Engineer: The target is a glutathione peroxidase from flowering plants (Mesangiospermae).

Target sequence: MGGQSSKSVHEFIVKDAKGNDVNLSQYKGKVLLIVNVASQCGYTDQHYAEMAQLYEKYKDQGLEILAFPCNQFGAQEPGTNEEIQELACNRFKAKYPLFAKIDVNGQKQTPLYKYLKSSKSGLFRESIKWNFTKFLVDKQGNVVGRFTPENTPPGIEKDIKKLLGVASTNE

Starting minibinder: QSLAERLRRYRDRLPQPREAAAAVGGDDDDADDILFYAALDLFAPFPGLSERQQRALLREMGYSEAQVERYARYRRRQ

In silico complex, binder last:
């Protein structure tokens, strides 16, 4: 029954690309954009480029992007964690964390993704549909948004600014 | 490589309508969403295809008319 009324993203532990535990409690006070990614999707280049721009713009104001490679959609992330990390760094200039490759649907889905989908009393409970599905998490670890893949990073910038407390008037 | 060969090779990596339904346990709404995103994925590297060409390819792949129309409506808004 754990995590019903008091659960937040900050209660989860995930694996980095080297297999080490990463406690998400380190991201308390940050706005998180959590994205399942793939390197061989038809719109990979666009999404990675736009995520890099978004991160550069807001990282110093408290935005963090957590990227989770996933091979479940079109088998478009086949490489090892090391190969995936290298590609993200060198080709896509990702400066935000990429974690170990995961399943986001099915019996082997990670606990984090099971939680993300069950959030807001199940409002987000649909299966993950494709690469680059995005979840937005506020500074307290509450999941506050889910965005379909065609919602590109610039299309969610307004929601990010609100959660960061960045003034949108006169700016 | 010819455009047709590049397209066919890319298409072969993507779920077909029958496979999409099986992958989601027969939930037609989930399968339609998967097919919509697969179509977006399919055509992204081939920006020169017309709407007529895209519709024809989706029909050849086994998309229903409703599924083709969903993609075409989205494309027209871009």
């Amino acid at each position: 029954m754990g995590g019903q009324s008091s659960k937040s993203v900050h209660e989860f532990i995930v694996k980095d690309a080297k297999g080490n535990d990463v406690n998400l409690s380190q991201y308390k006070g940050k706005v998180l954009l959590i994205v399942n990614v793939a390197s061989q999707c038809g719109y990979t280049d666009q999404h990675y480029a736009e995520m890099a721009q978004l991160y550069e713009k807001y990282k110093d104001q408290g935005l963090e992007i957590l990227a989770f490679p996933c091979n479940q959609f079109g088998a478009q992330e086949p490489g090892t964690n090391e190969e995936i990390q290298e590609l993200a760094c060198n080709r896509f200039k990702a400066k935000y964390p990429l974690f170990a490759k995961i399943d986001v649907n099915g019996q082997k889905q990670t606990p984090l993704y099971k939680y993300l989908k069950s959030s807001k009393s199940g409002l987000f409970r649909e299966s993950i549909k494709w690469n680059f599905t995005k979840f937005l998490v506020d500074k307290q670890g509450n999941v506050v948004g889910r965005f379909t893949p065609e919602n590109t990073p610039p299309g969610i910038e307004k929601d990010i600014k609100k959660l960061l407390g960045v003034a949108s008037t006169n700016e | 490589q010819s455009l047709a060969e590049r397209l066919r090779r890319y298409r072969d990596r993507l779920p077909q309508p029958r496979e999409a339904a099986a992958a989601v346990g027969g939930d037609d709404d989930d399968a339609d969403d998967i097919l919509f995103y697969a179509a977006l994925d399919l055509f992204a590297p081939f920006p020169g295809l017309s709407e007529r060409q895209q519709r024809a390819l989706l029909r050849e792949m086994g998309y229903s008319e409703a599924q083709v129309e969903r993609y075409a409506r989205y494309r027209r808004r871009q």

Analyst: Every structure and outcome here is a computed prediction, with no laboratory measurement behind it.

Engineer: What does D33R do in the binder's third helix?

Analyst: It brings a large predicted loss. D33 forms a salt bridge with target K129, despite lying near the target's negative E126. Arginine may repel that lysine, but the mutant cannot be placed reliably, so its contacts are unknown.

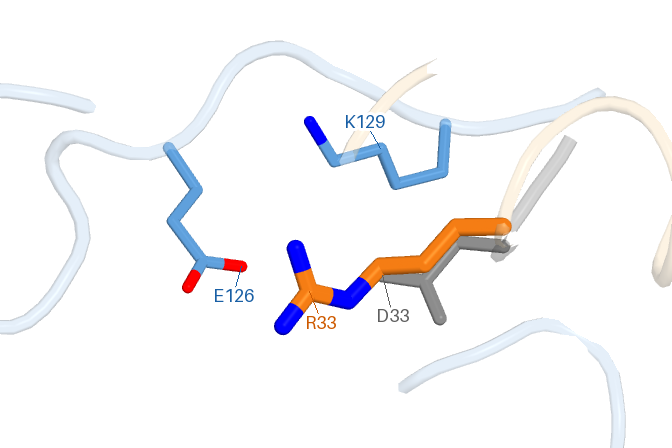
D33R beside target E126 and K129, with the old side chain gray, the new one orange and target residues blue. Each close-up shows one of several predicted models, with close polar atoms joined by dashes; the text goes by what most predictions agree on, which may be fewer bonds.

Engineer: And D30E, in the same helix?

Analyst: Computed binding holds level, so the template stays. The longer acid trades a salt bridge with target K129 for packing against it and a hydrogen bond to target S127, plausibly an even exchange.

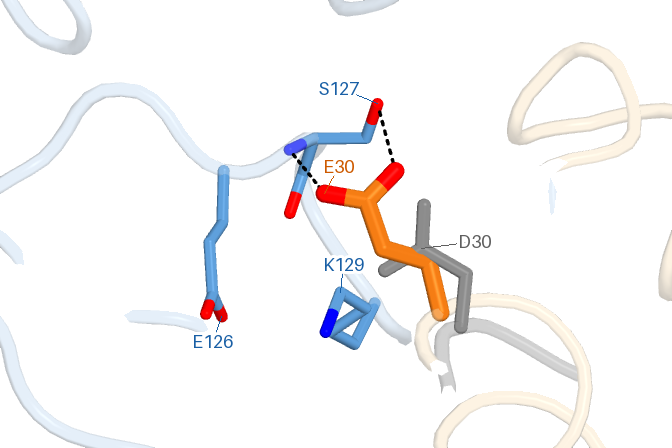
D30E with target E126, S127 and K129.

Engineer: What about P45R, farther along that helix?

Analyst: It ranks higher and becomes the template. Proline has no lasting target contact, while arginine grazes target G42, and binder R13 gains a hydrogen bond to the backbone of target A75. So little direct contact leaves the cause unclear.

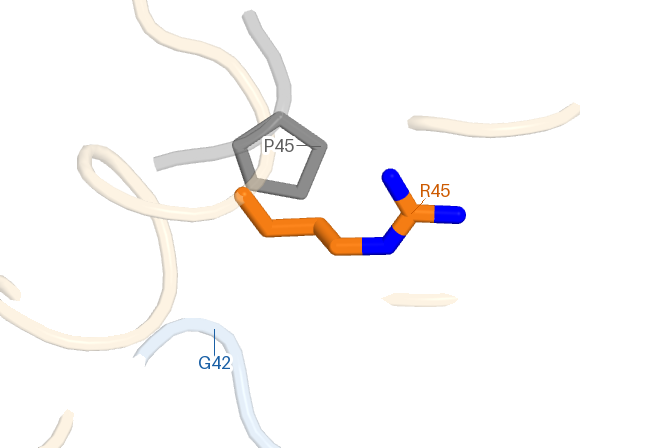
P45R near target G42.

Engineer: How does D33Q fare?

Analyst: It is expected to reduce affinity. Glutamine still rests against target K129 but cannot form the salt bridge, which suggests that the negative charge matters.

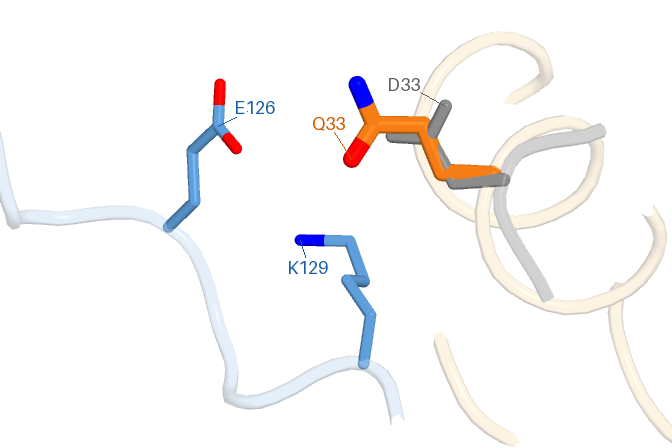
D33Q with target E126 and K129.

Engineer: What happens with R45N?

Analyst: Computed binding goes down sharply. Asparagine brushes target G42 just as arginine does, though binder R13 loses its bond to target A75. These small changes hardly explain so large a drop.

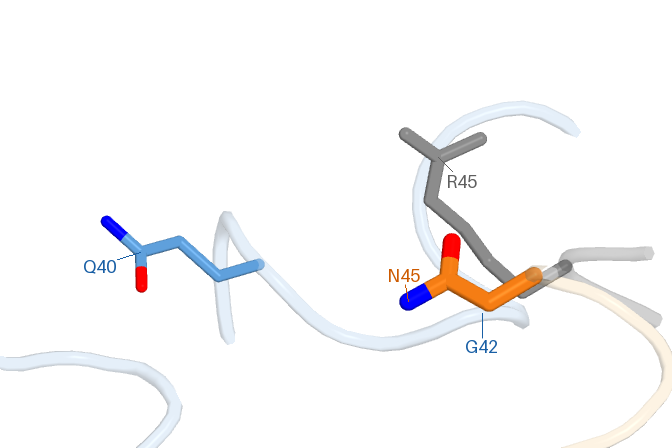
R45N near target Q40 and G42.

Engineer: And A38V, in the third helix?

Analyst: That is a predicted gain, and it is carried forward. Both residues lie against target W130, and the larger valine may fit its ring more snugly. Binder V24 also gains contacts with target F73 and N105, while the bond from binder R13 to target A75 disappears.

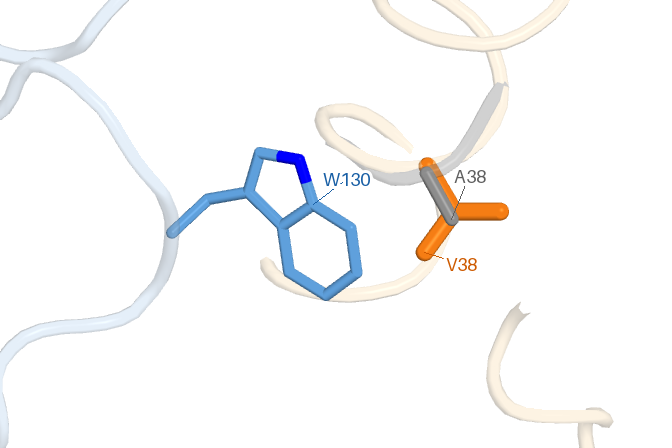
A38V beside target W130.

Engineer: What comes of Y10K+D41N?

Analyst: The mutant ranks far lower, with no dependable placement on the target. In the template, Y10 in the first helix and D41 in the third both hydrogen-bond to target Q76 and the G42 backbone, and D41 also bonds to target W130. The pair probably disrupts this network, though neither edit can be blamed alone.

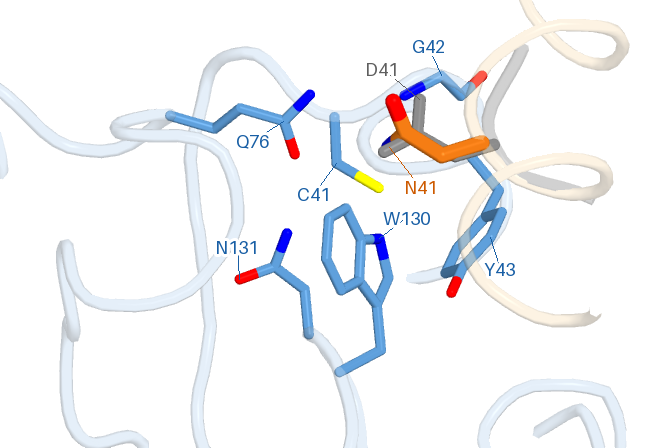
D41N laid onto the earlier design's pose, with target C41, G42, Q76 and W130.

Engineer: How about V24Y+R45Q?

Analyst: Together they give a large predicted loss. In the second helix, tyrosine keeps valine's contacts and adds target Q72 and W130, while Q45 bonds to the backbone of target Q40. However, binder Y10 loses both hydrogen bonds and binder P15 leaves target W130. The new contacts may displace more useful ones, but the two edits' effects cannot be separated.

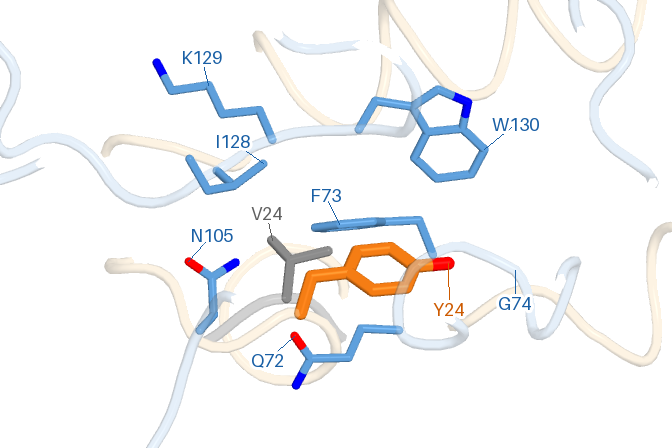
V24Y with target Q72, F73, N105 and W130.

Engineer: What does Y37R do?

Analyst: It is expected to reduce affinity greatly. From the third helix, Y37 lies against target K129, W130, T148 and P149. Arginine keeps the last three and adds a salt bridge to target E150, while binder V24 loses its contacts. A charge pair seems a poor substitute for the broad aromatic ring.

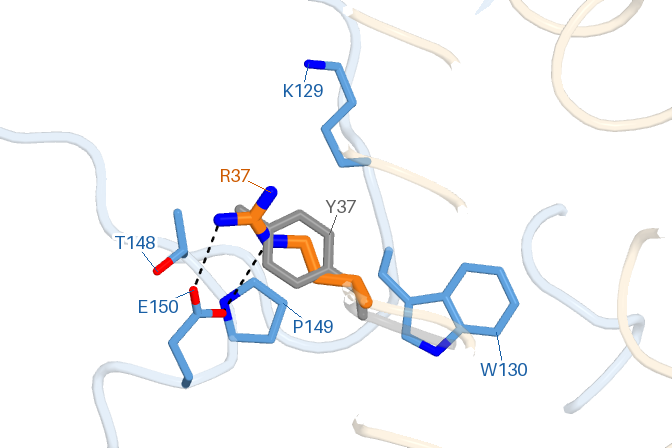
Y37R among target K129, W130, T148, P149 and E150.

Engineer: And D30E+L35A?

Analyst: Computed binding goes up, and both edits join the template. E30 again swaps the salt bridge to target K129 for a bond to target S127, and binder V24 shifts from target F73 to rest against N105 and S127. Position 35, also in the third helix, has no stable target contact either way. Since D30E alone is neutral on the starting design, L35A may help indirectly, though the template has also changed since then.

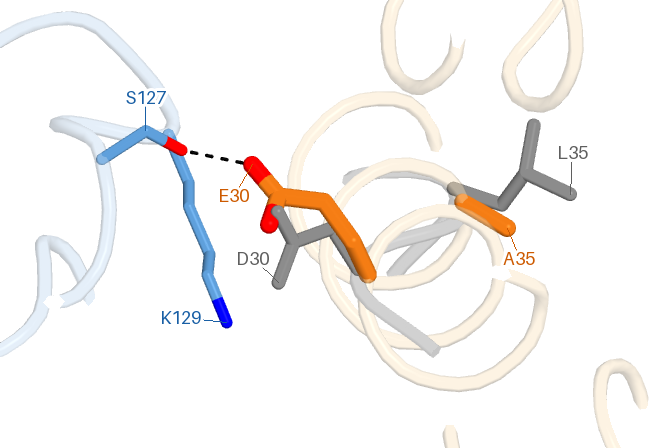
D30E+L35A with target S127 and K129.

Engineer: What about R18A+Y74W?

Analyst: The ranking is essentially unchanged, and neither edit is kept. Position 18 in the second helix makes no regular target contact, and either aromatic ring at 74, in the fifth helix, leans on target E150. Binder V24 and E30 lose some contacts without an evident net cost.

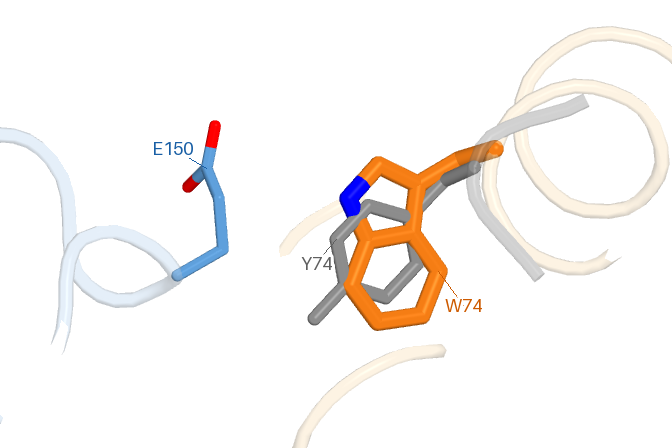
Y74W beside target E150.

Engineer: How does D41S come out?

Analyst: It ranks far lower. Serine keeps the hydrogen bond to target W130 but loses those to target G42 and Q76, along with packing against C41 and W130. It appears too short to link these loops as aspartate does.

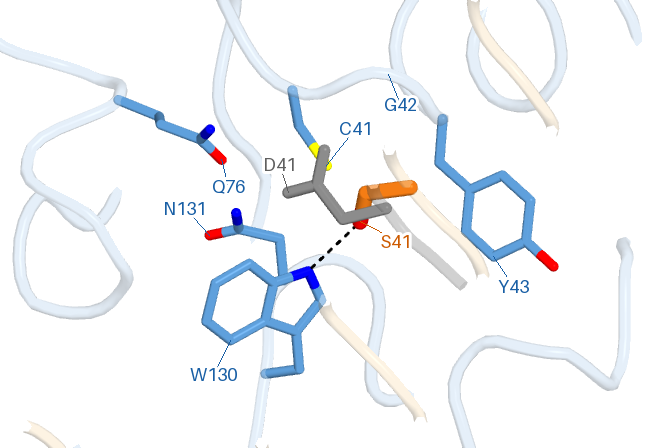
D41S among target C41, G42, Q76 and W130.

Engineer: And E30I?

Analyst: That is a predicted loss. Isoleucine only skims target S127 and K129, and its side chain cannot make glutamate's hydrogen bond. This polar spot seems to suit an acid better.

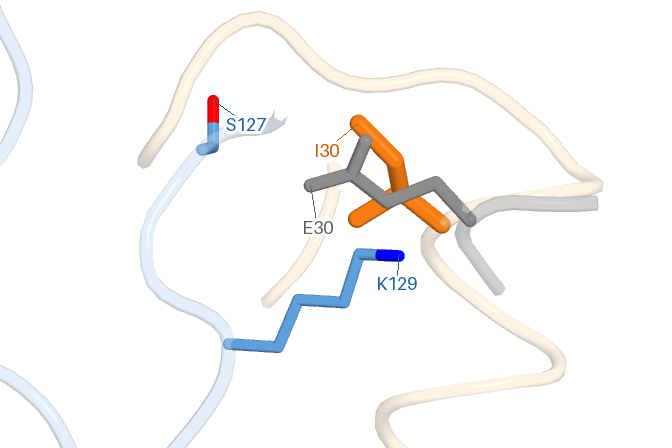
E30I near target S127 and K129.

Engineer: What happens with D33Y?

Analyst: Computed binding falls steeply. Tyrosine touches target K129 but gives up the salt bridge. Arginine, glutamine and tyrosine all rank below aspartate here, consistent with a need for negative charge.

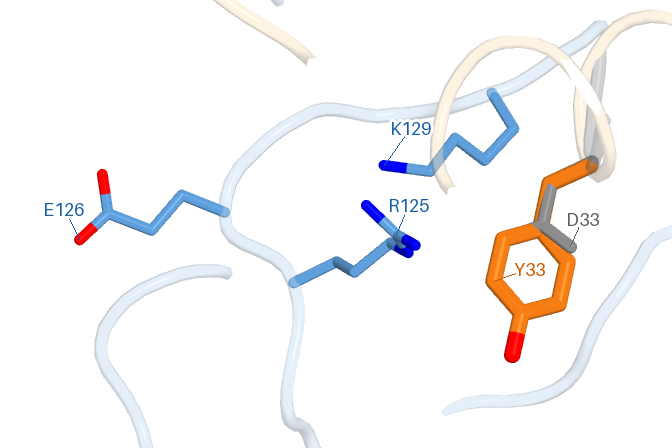
D33Y with target R125, E126 and K129.

Engineer: What about its neighbor, I34Y?

Analyst: The predicted loss is large. Isoleucine only grazes target K129, whereas tyrosine reaches target W130. Meanwhile binder L14 loses W130 and binder Y10 loses both hydrogen bonds, so the bulky ring may crowd them out.

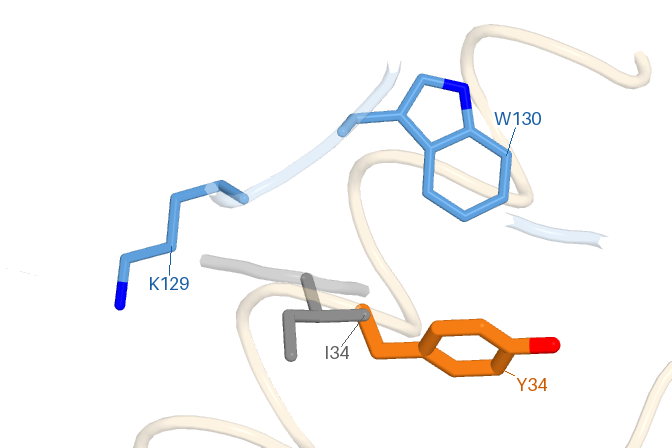
I34Y beside target K129 and W130.

Engineer: How does Y10W fare?

Analyst: It is expected to reduce affinity. The hydrogen bonds to target G42 and Q76 give way to a glancing contact with target Q40. Tryptophan is still aromatic, but it lacks the hydroxyl that probably makes tyrosine fit here.

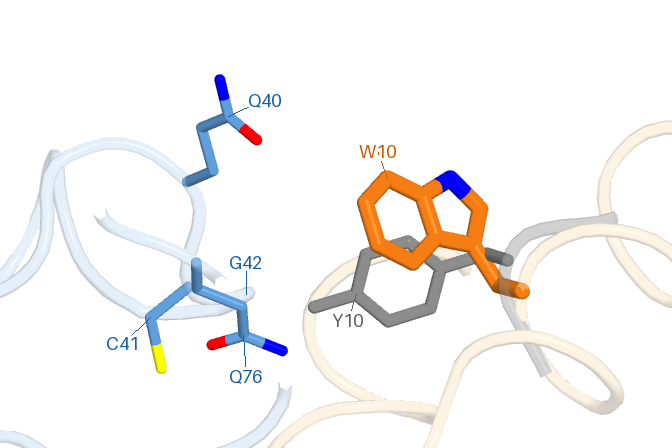
Y10W with target Q40, C41, G42 and Q76.

Engineer: And L14S, in the loop after the first helix?

Analyst: This mutant ranks much lower. Leucine sits against target W130, while serine finds no lasting partner. Binder Y10 also loses its bonds and binder F36 leaves target E150, suggesting that leucine's hydrophobic packing steadies the wider interface.

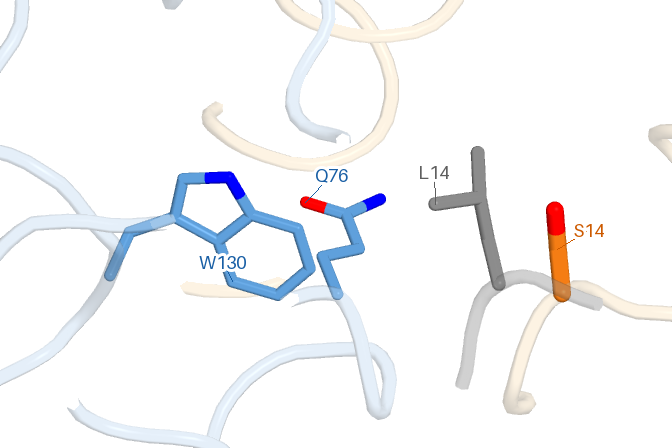
L14S near target Q76 and W130.

Engineer: What does R13L+V24L do?

Analyst: Predicted binding stays about level, so the template stands. Either residue at 13, in the first helix, just brushes target G74, and L24 meets target N105 and S127 as valine does. Binder E30 loses its bond to S127 with no apparent penalty.

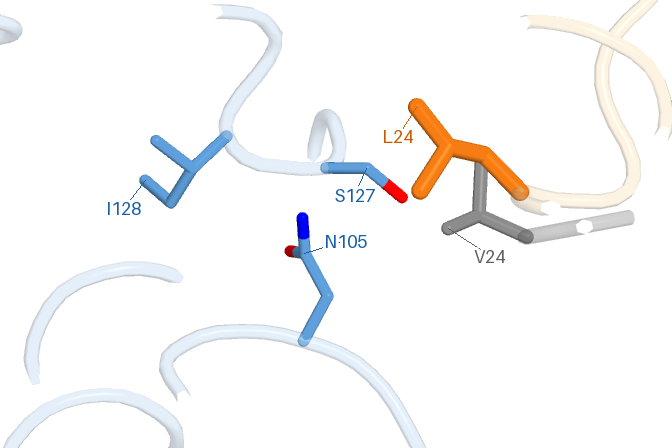
V24L with target N105, S127 and I128.

Engineer: Which design is best overall?

Analyst: The template carrying D30E+L35A+A38V+P45R, which ranks far above the start and has a confidently predicted interface.

Its sequence is: QSLAERLRRYRDRLPQPREAAAAVGGDDDEADDIAFYVALDLFARFPGLSERQQRALLREMGYSEAQVERYARYRRRQ

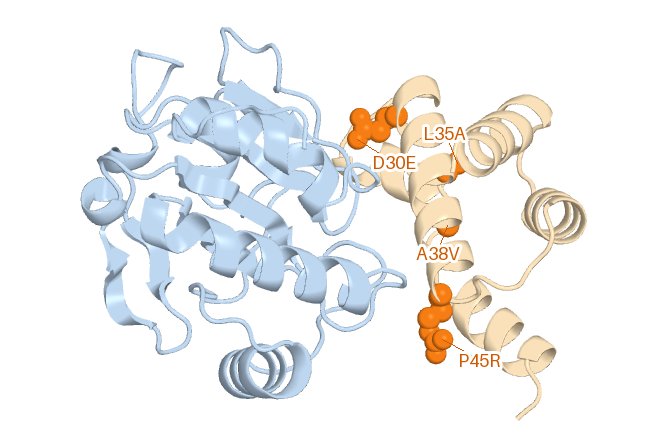
The whole final complex, with the target pale blue, the binder pale orange and side chains that differ from the start as orange spheres.

Engineer: What does this target want from a binder?

Analyst: The predictions favor hydrophobic packing around target W130, supplied by binder L14, P15, an aromatic Y37 and a compact V38. They also favor two polar anchors: binder D41 and Y10 hydrogen-bonding to target Q76 and the G42 backbone, and binder D33 pairing with target K129. At the binder's edges, they prefer an acid at 30 and arginine at 45, while positions 13, 18 and 74 appear more tolerant, as does leucine for valine at 24.

They argue against removing the acids at 33 and 41, replacing the tyrosines at 10 and 37, or making 14 small and polar. Extra aromatic bulk near target W130 also looks risky, since the mutants that add it lose established contacts and rank far lower.